Student: A lone phenylalanine stands out among the small and charged residues of this site, on a senescence domain-containing protein from a Candidatus Rokubacteria bacterium.

The target is: MHEQKHIVETVKTGIIESIRGTGEVVDAAIDTVSGTLVHTLKSTGAVGAALTGTVSDVLRGAILGTAHVGADIRGAAKGGVIGVIRTTQEIGVEATESISAGARAVVKSAAEVGGDLGSAARSAVEGSIVGAKELGLRAEEAASAAASGAIKGAGEVSATAGDEVRRAVTGVIAGVKVAVKEPFKKAEERKAR

The starting minibinder is: DSDFSLEKGEDVILIIFEREDGSYFISAMLFKNGSVKRRASNSADDEEDLEEAIEEVLELLEE

How do they meet?

Tutor: That phenylalanine, target Phe184, touches binder Phe4, Leu6 and Val12. The binder's first strand pairs with the target backbone at Ala179 and Lys181, and its sheet covers the target helix running through Glu140 and Lys152. The binder has 63 residues, so higher numbers always mean the target. Every structure, gain, loss and tie here is a computed estimate rather than a measurement. Each candidate is compared with its parent, the best design so far.

Student: Binder Ile13 touches target Ser148, Ile151 and Lys152, and Phe25 lies against Glu140 and Glu141. Do I13L and F25I make the binder stick better?

Tutor: No, predicted binding is worse, and no reliable pose emerges. Both mutations keep hydrophobic character, so shape probably matters at one or both positions.

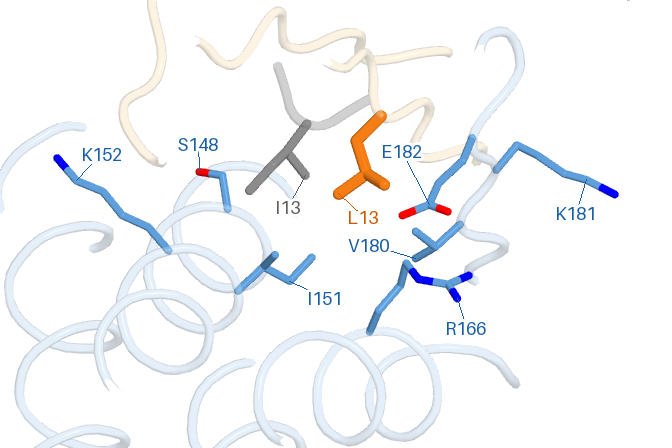
I13L is shown with the old side chain gray, the new one orange, and target residues including Ser148, Ile151 and Lys152 blue. Throughout, dashed lines are the polar contacts of just the one model drawn; the description keeps to bonds found in a majority of the models.

Student: Binder Arg19 forms a salt bridge with Glu140 near Arg138, Arg39 pairs with Glu94 and touches Thr96, and Leu58 makes no lasting contact. Does R19Y with R39S and L58W qualify as an improvement?

Tutor: It doesn't; computed binding is flat. Tyr19 hydrogen-bonds to Glu140 and rests against it, Ser39 grazes Thr96, and Trp58 stays unengaged. New contacts may offset the lost salt bridges. The parent stays.

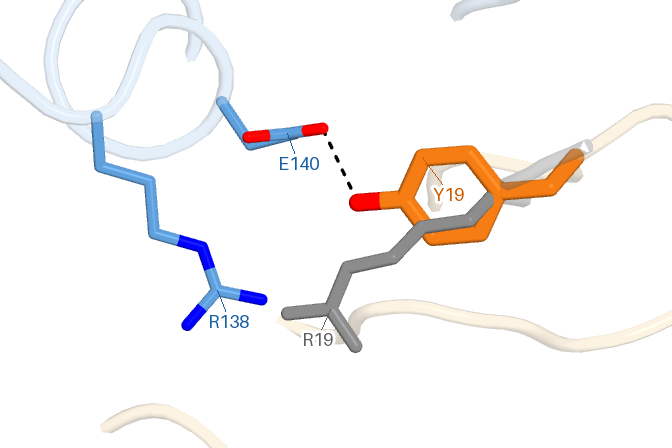
R19Y is shown beside target Arg138 and Glu140.

Student: Binder Leu6 touches Phe184, Ile15 meets Ser144 and Val180, and Phe17 sits among Glu140, Ala143, Ser144, Val176 and Val178. Where does a candidate with L6F, I15R and F17W stand?

Tutor: Behind the parent in the predictions, with its placement uncertain. A charge and a larger ring may fit poorly between the target's helix and strand.

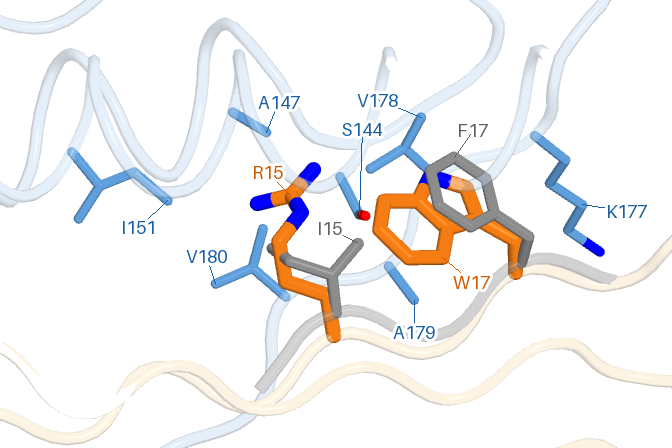
F17W and I15R are overlaid on the parent's pose near target Ser144, Val178 and Val180.

Student: Binder Met29 touches Ala145 and Ser148, Phe31 covers Ser148 and Lys152, and Gly34 skims Arg104, Lys152 and Glu156. How does M29N with F31E and G34A compare?

Tutor: It falls short in predicted affinity and has no dependable pose. The polar replacements plausibly remove hydrophobic cover from the target helix.

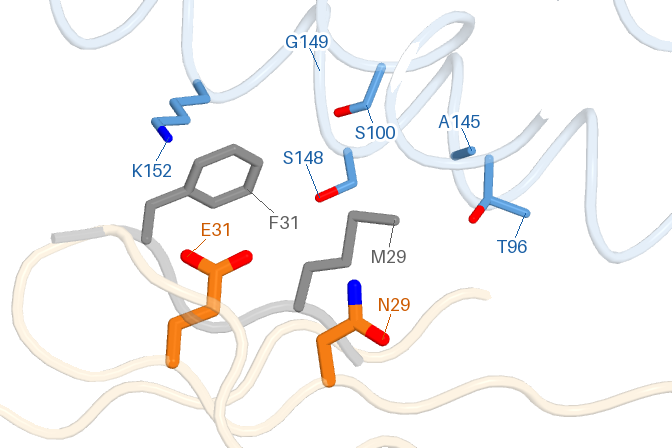
M29N and F31E are shown with target Ala145, Ser148 and Lys152.

Student: Binder Asp3, in a loop, has no regular partner, while Met29 meets Ala145 and Ser148 from the second strand. Would D3E with M29F bind better or worse?

Tutor: Better, by prediction, and this becomes the parent. Glu3 forms salt bridges with target Arg190 and Arg193, while Phe29 keeps methionine's contacts and adds Thr96 and Ser144. Those small residues probably leave room for a broad ring, but either mutation could supply the gain.

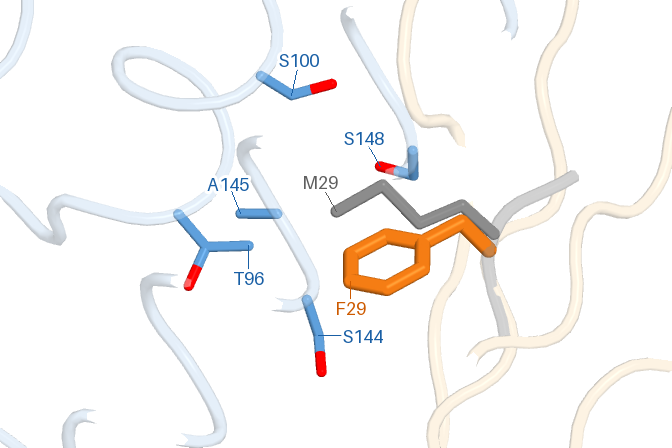
M29F is shown among target Thr96, Ser144, Ala145 and Ser148.

Student: In that loop, Ser2 brushes target Arg193 and Ser5 has no stable contact. What's the verdict on S2F with S5N?

Tutor: Neutral: modelled binding is about unchanged, so neither is kept. Phe2 finds no partner and Asn5 only grazes Arg190, suggesting that these positions contribute little.

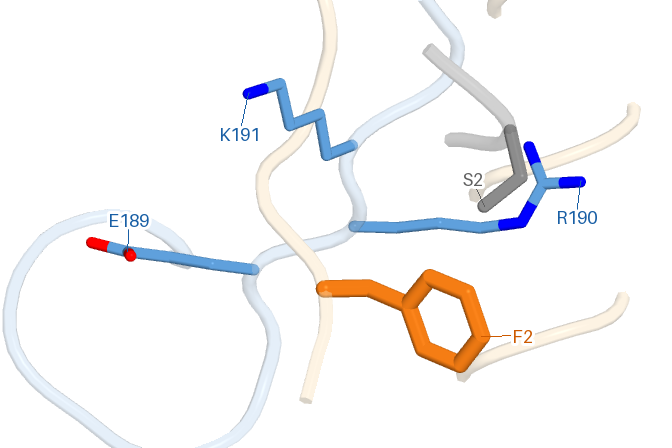
S2F is shown near target Glu189, Arg190 and Lys191, with the parent overlaid on the new pose.

Student: Binder Asp11 pairs with Lys152, Phe29 covers the patch around Ala145, and Ile54, in the helix, has no steady partner. Do D11R, F29A and I54K improve binding?

Tutor: No, it is predicted to weaken, with no trustworthy pose. Arg11 may repel target Lys152, and alanine cannot fill the ring's space, though the effects aren't separable.

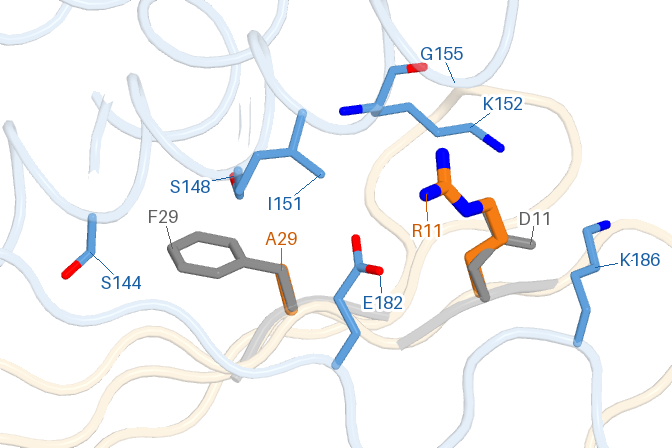
D11R and F29A are overlaid on the parent's pose near target Ser144, Ser148 and Lys152.

Student: Binder Phe4 rests on target Phe184, and Ser5 is free. Does F4V with S5N earn a place?

Tutor: It doesn't; predicted binding goes down. Neither new residue holds a contact, although binder Val12 picks up Pro183. Losing the contact between the two rings may be the cost in this parent.

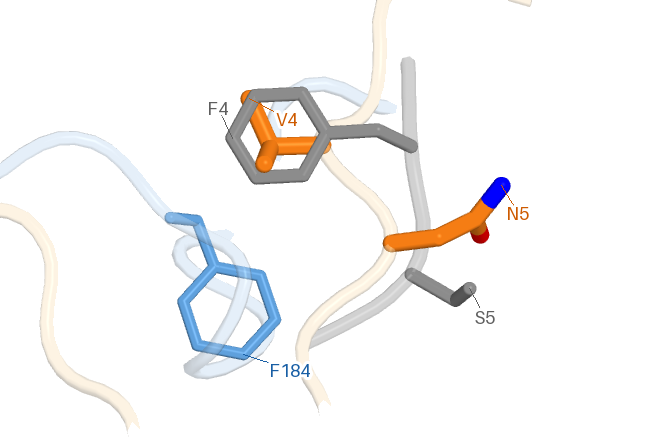
F4V and S5N are shown with target Phe184.

Student: Binder Phe25 lies on Glu140 and Glu141, and Phe29 spans Thr96, Ser144, Ala145 and Ser148. Where do F25Y and F29I leave the candidate?

Tutor: Behind the parent, as computed. The pose shifts, with Tyr25 keeping only Glu140 and Ile29 only Ser148. Binder Glu18 gains a backbone hydrogen bond to Lys177, but Asp11 loses its salt bridge and Ile13 loses Ser148 and Lys152. One or both phenylalanines may help seat the sheet.

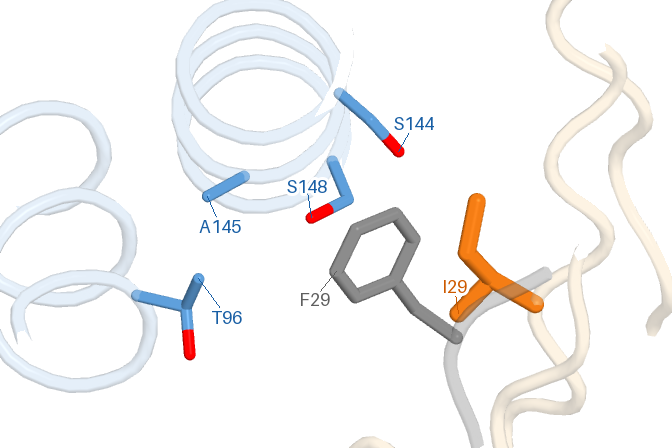
F29I is shown against target Thr96, Ser144, Ala145 and Ser148.

Student: Binder Phe4 touches Phe184, while Ile16 bonds to Ala179 backbone to backbone and leans on Lys181. How does F4M with I16E compare?

Tutor: It falls far short in predicted affinity, without a convincing pose. Glutamate favors strands less than isoleucine does and might unsettle the pairing, though F4M may also contribute.

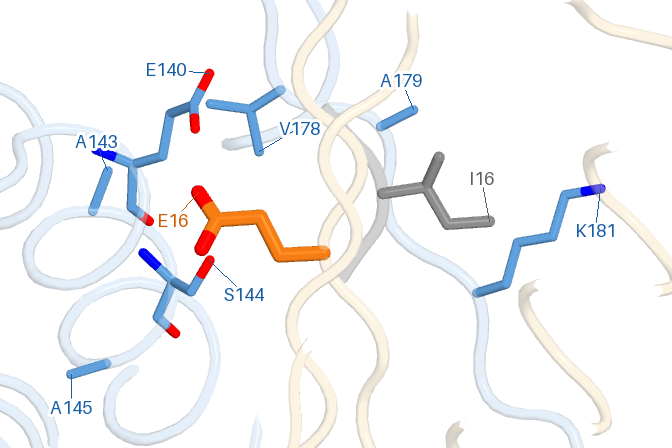
I16E is overlaid on the parent's pose near target Val178, Ala179 and Lys181.

Student: Binder Phe17 contacts Glu140, Ala143, Ser144, Val176 and Val178, Phe4 touches Phe184, and Ser5 is free. Would F4V, S5N and F17I together bind better or worse?

Tutor: Far better, by prediction, and all three pass into the new parent. Val4 only brushes Phe184, and Asn5 stays free. Ile17 keeps Glu140, Val176 and Val178, while neighboring Glu18 gains packing and a backbone hydrogen bond with target Lys177. Since F4V and S5N by themselves set the same parent back, F17I earns the credit. A smaller, beta-branched side chain probably lets the strands pair further along.

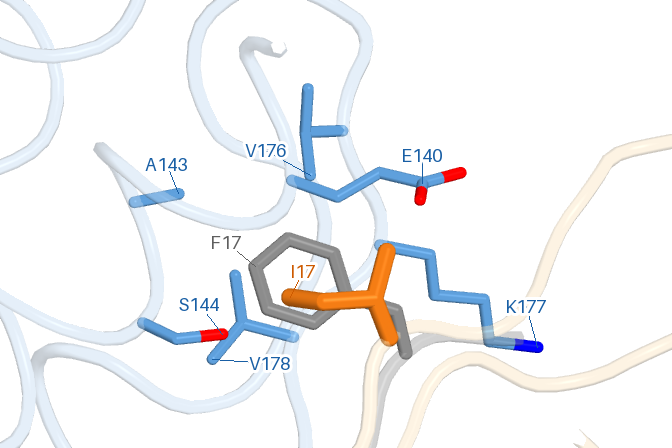
F17I is shown among target Glu140, Ala143, Ser144, Val176 and Val178.

Student: Binder Ser2 now grazes Ala187, and Ile13 touches Ser148, Ile151 and Lys152. What's the verdict on S2N with I13M?

Tutor: Unfavorable, with much weaker predicted binding. Asn2 has no lasting partner, Met13 keeps the same neighbors, and Phe29 loses Thr96. Those contacts don't explain so large a drop.

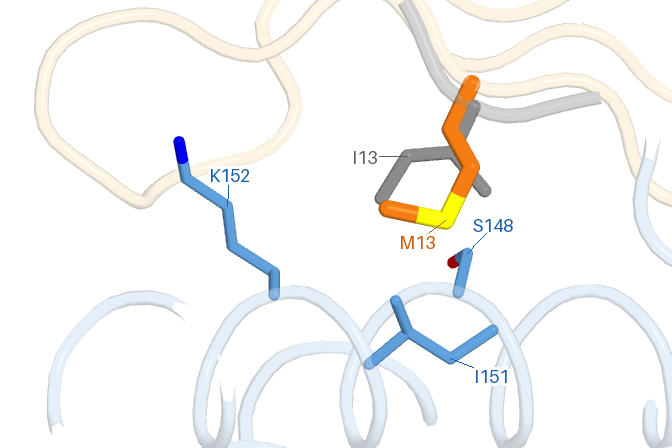
I13M is shown beside target Ser148, Ile151 and Lys152.

Student: Binder Phe25 rests on Glu140 and Glu141, while Glu51 and Glu55 in the helix hold no contacts. Do F25L, E51R and E55Q make it stick better?

Tutor: No, modelled binding is far worse, and the binder sits differently. Leu25 scarcely reaches Glu140, Arg51 skims Lys186, and Gln55 stays free. The ring may be needed to cover the target glutamates' carbon chains, though the helix's altered charge could matter too.

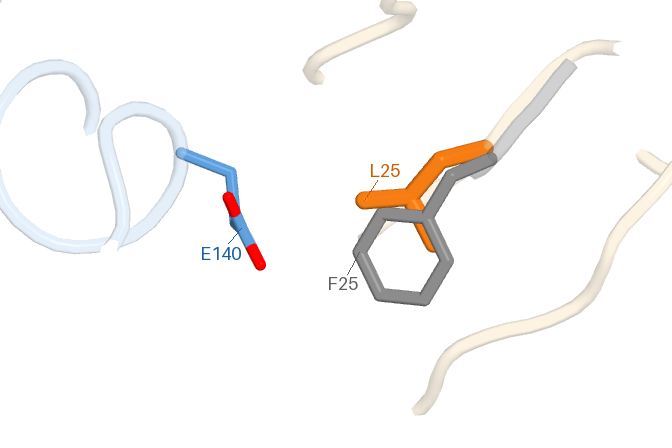
F25L is shown near target Glu140, with the parent overlaid on the new pose.

Student: Binder Ile13 touches Ser148, Ile151 and Lys152; Ile15 touches Ser144, Ala147 and Ser148; and Ile17 touches Glu140, Val176 and Val178. Does I13V with I15V and I17F qualify as a gain?

Tutor: It doesn't; computed binding drops sharply. Val13 loses Lys152, and Val15 keeps only Ser144. Phe17 regains Ala143 and Ser144, and binder Ser27 hydrogen-bonds to Ser144, but Glu18 loses its backbone bond to Lys177. The valines may underfill the interface while the ring hinders strand pairing.

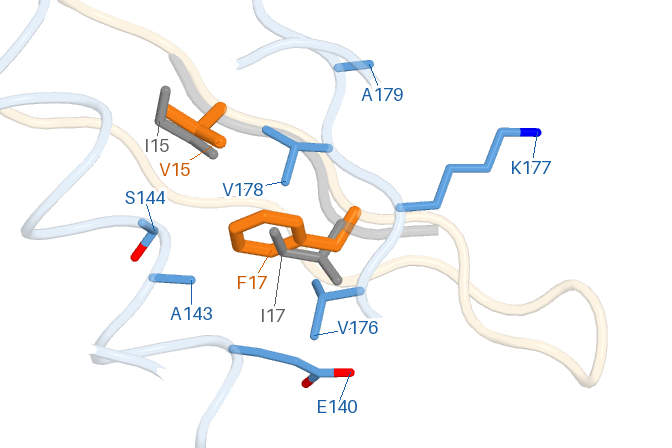
I17F and I15V are shown with target Glu140, Ser144, Val176 and Val178.

Student: Binder Phe29 covers Thr96, Ser144, Ala145 and Ser148, and Ile54 now just reaches Lys181. Where does F29R with I54A stand?

Tutor: Far behind the parent in predicted binding, with no settled pose. That uncharged patch probably accommodates arginine poorly, and Ala54 might weaken the binder's own fold.

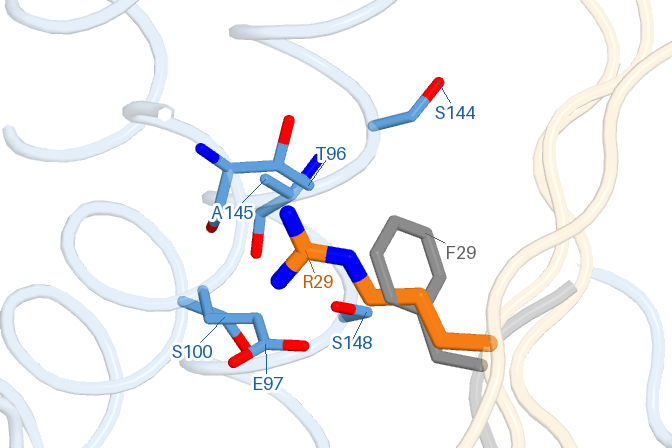
F29R is overlaid on the parent's pose near target Thr96, Ser144, Ala145 and Ser148.

Student: Binder Glu18 holds Lys177 through a backbone bond, packing and a salt bridge. Arg39 touches Thr96, and Ile54 grazes Lys181. How does E18W with R39H and I54Q compare?

Tutor: Its expected affinity falls far short, and its placement is unreliable. Tryptophan cannot form the salt bridge, which is one plausible cause among these mutations.

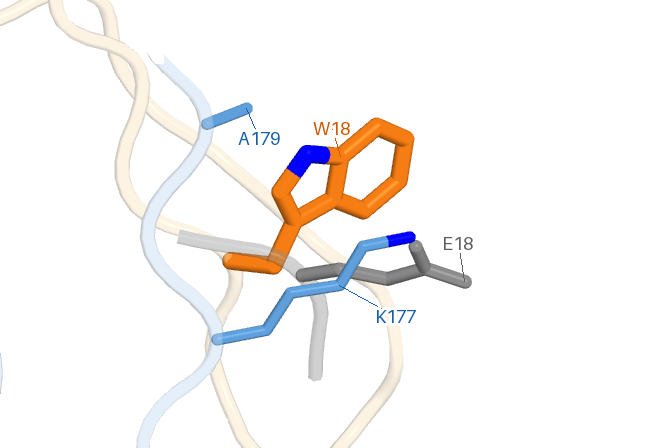
E18W is shown beside target Lys177 and Ala179.

Student: With binder Glu18 holding Lys177 and Glu51 unengaged, would E18D plus E51P bind better or worse?

Tutor: Far worse, as modelled. In a different pose, Asp18 pairs with target Lys133 and touches Val176, while Pro51 has no partner. The shorter acid may suit Lys177 poorly, or proline may distort the binder's helix.

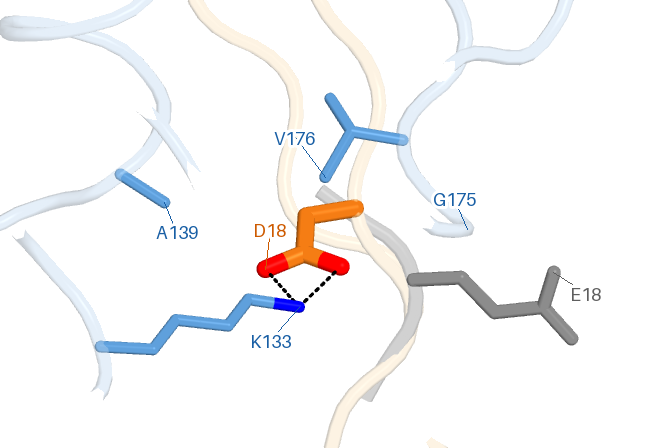
E18D is shown near target Lys133 and Val176, with the parent overlaid on the new pose.

Student: Binder Ile13 lies against Ser148, Ile151 and Lys152, and Leu14 rests on Lys181 and bonds to its backbone. What's the verdict on I13D with L14I?

Tutor: Unfavorable, with much weaker predicted binding and no credible pose. Burying an acid beside target Ile151 is probably costly, though L14I's share is unknown.

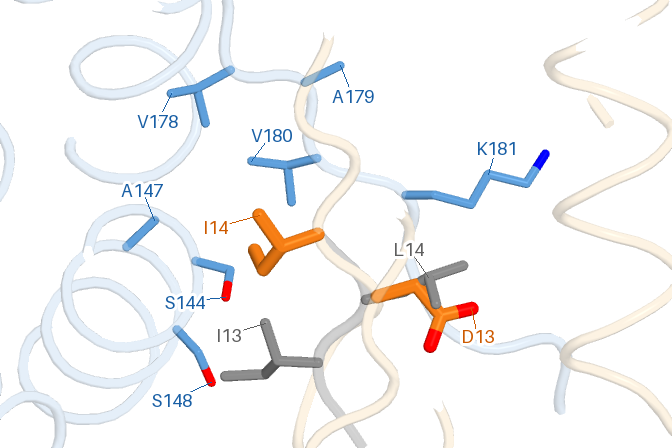
L14I and I13D are shown with target Ser148, Val180 and Lys181.

Student: Which design comes out best, and what does this target want?

Tutor: The one carrying D3E, F4V, S5N, F17I and M29F, predicted to bind far better than the start, with a confidently modelled interface.

Its sequence is: DSEVNLEKGEDVILIIIEREDGSYFISAFLFKNGSVKRRASNSADDEEDLEEAIEEVLELLEE

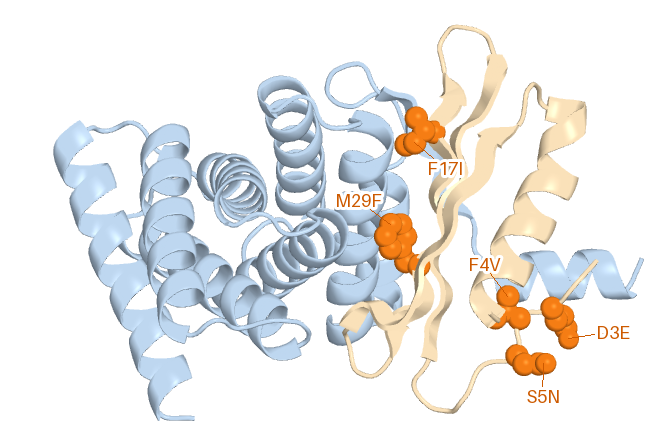
The whole complex shows the target in pale blue, the binder in pale orange, and side chains that differ from the start as orange spheres.

Tutor: The predictions favor a binder strand whose backbone at Leu14, Ile16 and Glu18 pairs with target Lys181, Ala179 and Lys177. In between, they favor isoleucines at binder positions 13, 15 and 17, facing the target helix. Isoleucine over phenylalanine at 17 is the best isolated preference; most others rest on combined mutations.

On the binder's second strand, they favor phenylalanines: Phe25 on target Glu140 and Glu141, Phe29 on the small residues around Ala145, and Phe31 on Ser148 and Lys152. Around this packing, binder Asp11, Glu18 and Arg19 meet opposite charges at Lys152, Lys177 and Glu140, although Arg19 appears replaceable. The binder's opening loop seems secondary, since Glu3's salt bridges and the packing on target Phe184 do not persist in the best design.

The predictions argue against adding charges at binder positions 13, 15, 16, 29 and 31, shrinking the rings at 25 and 29, or assuming that one hydrophobic side chain can stand in for another along the first strand.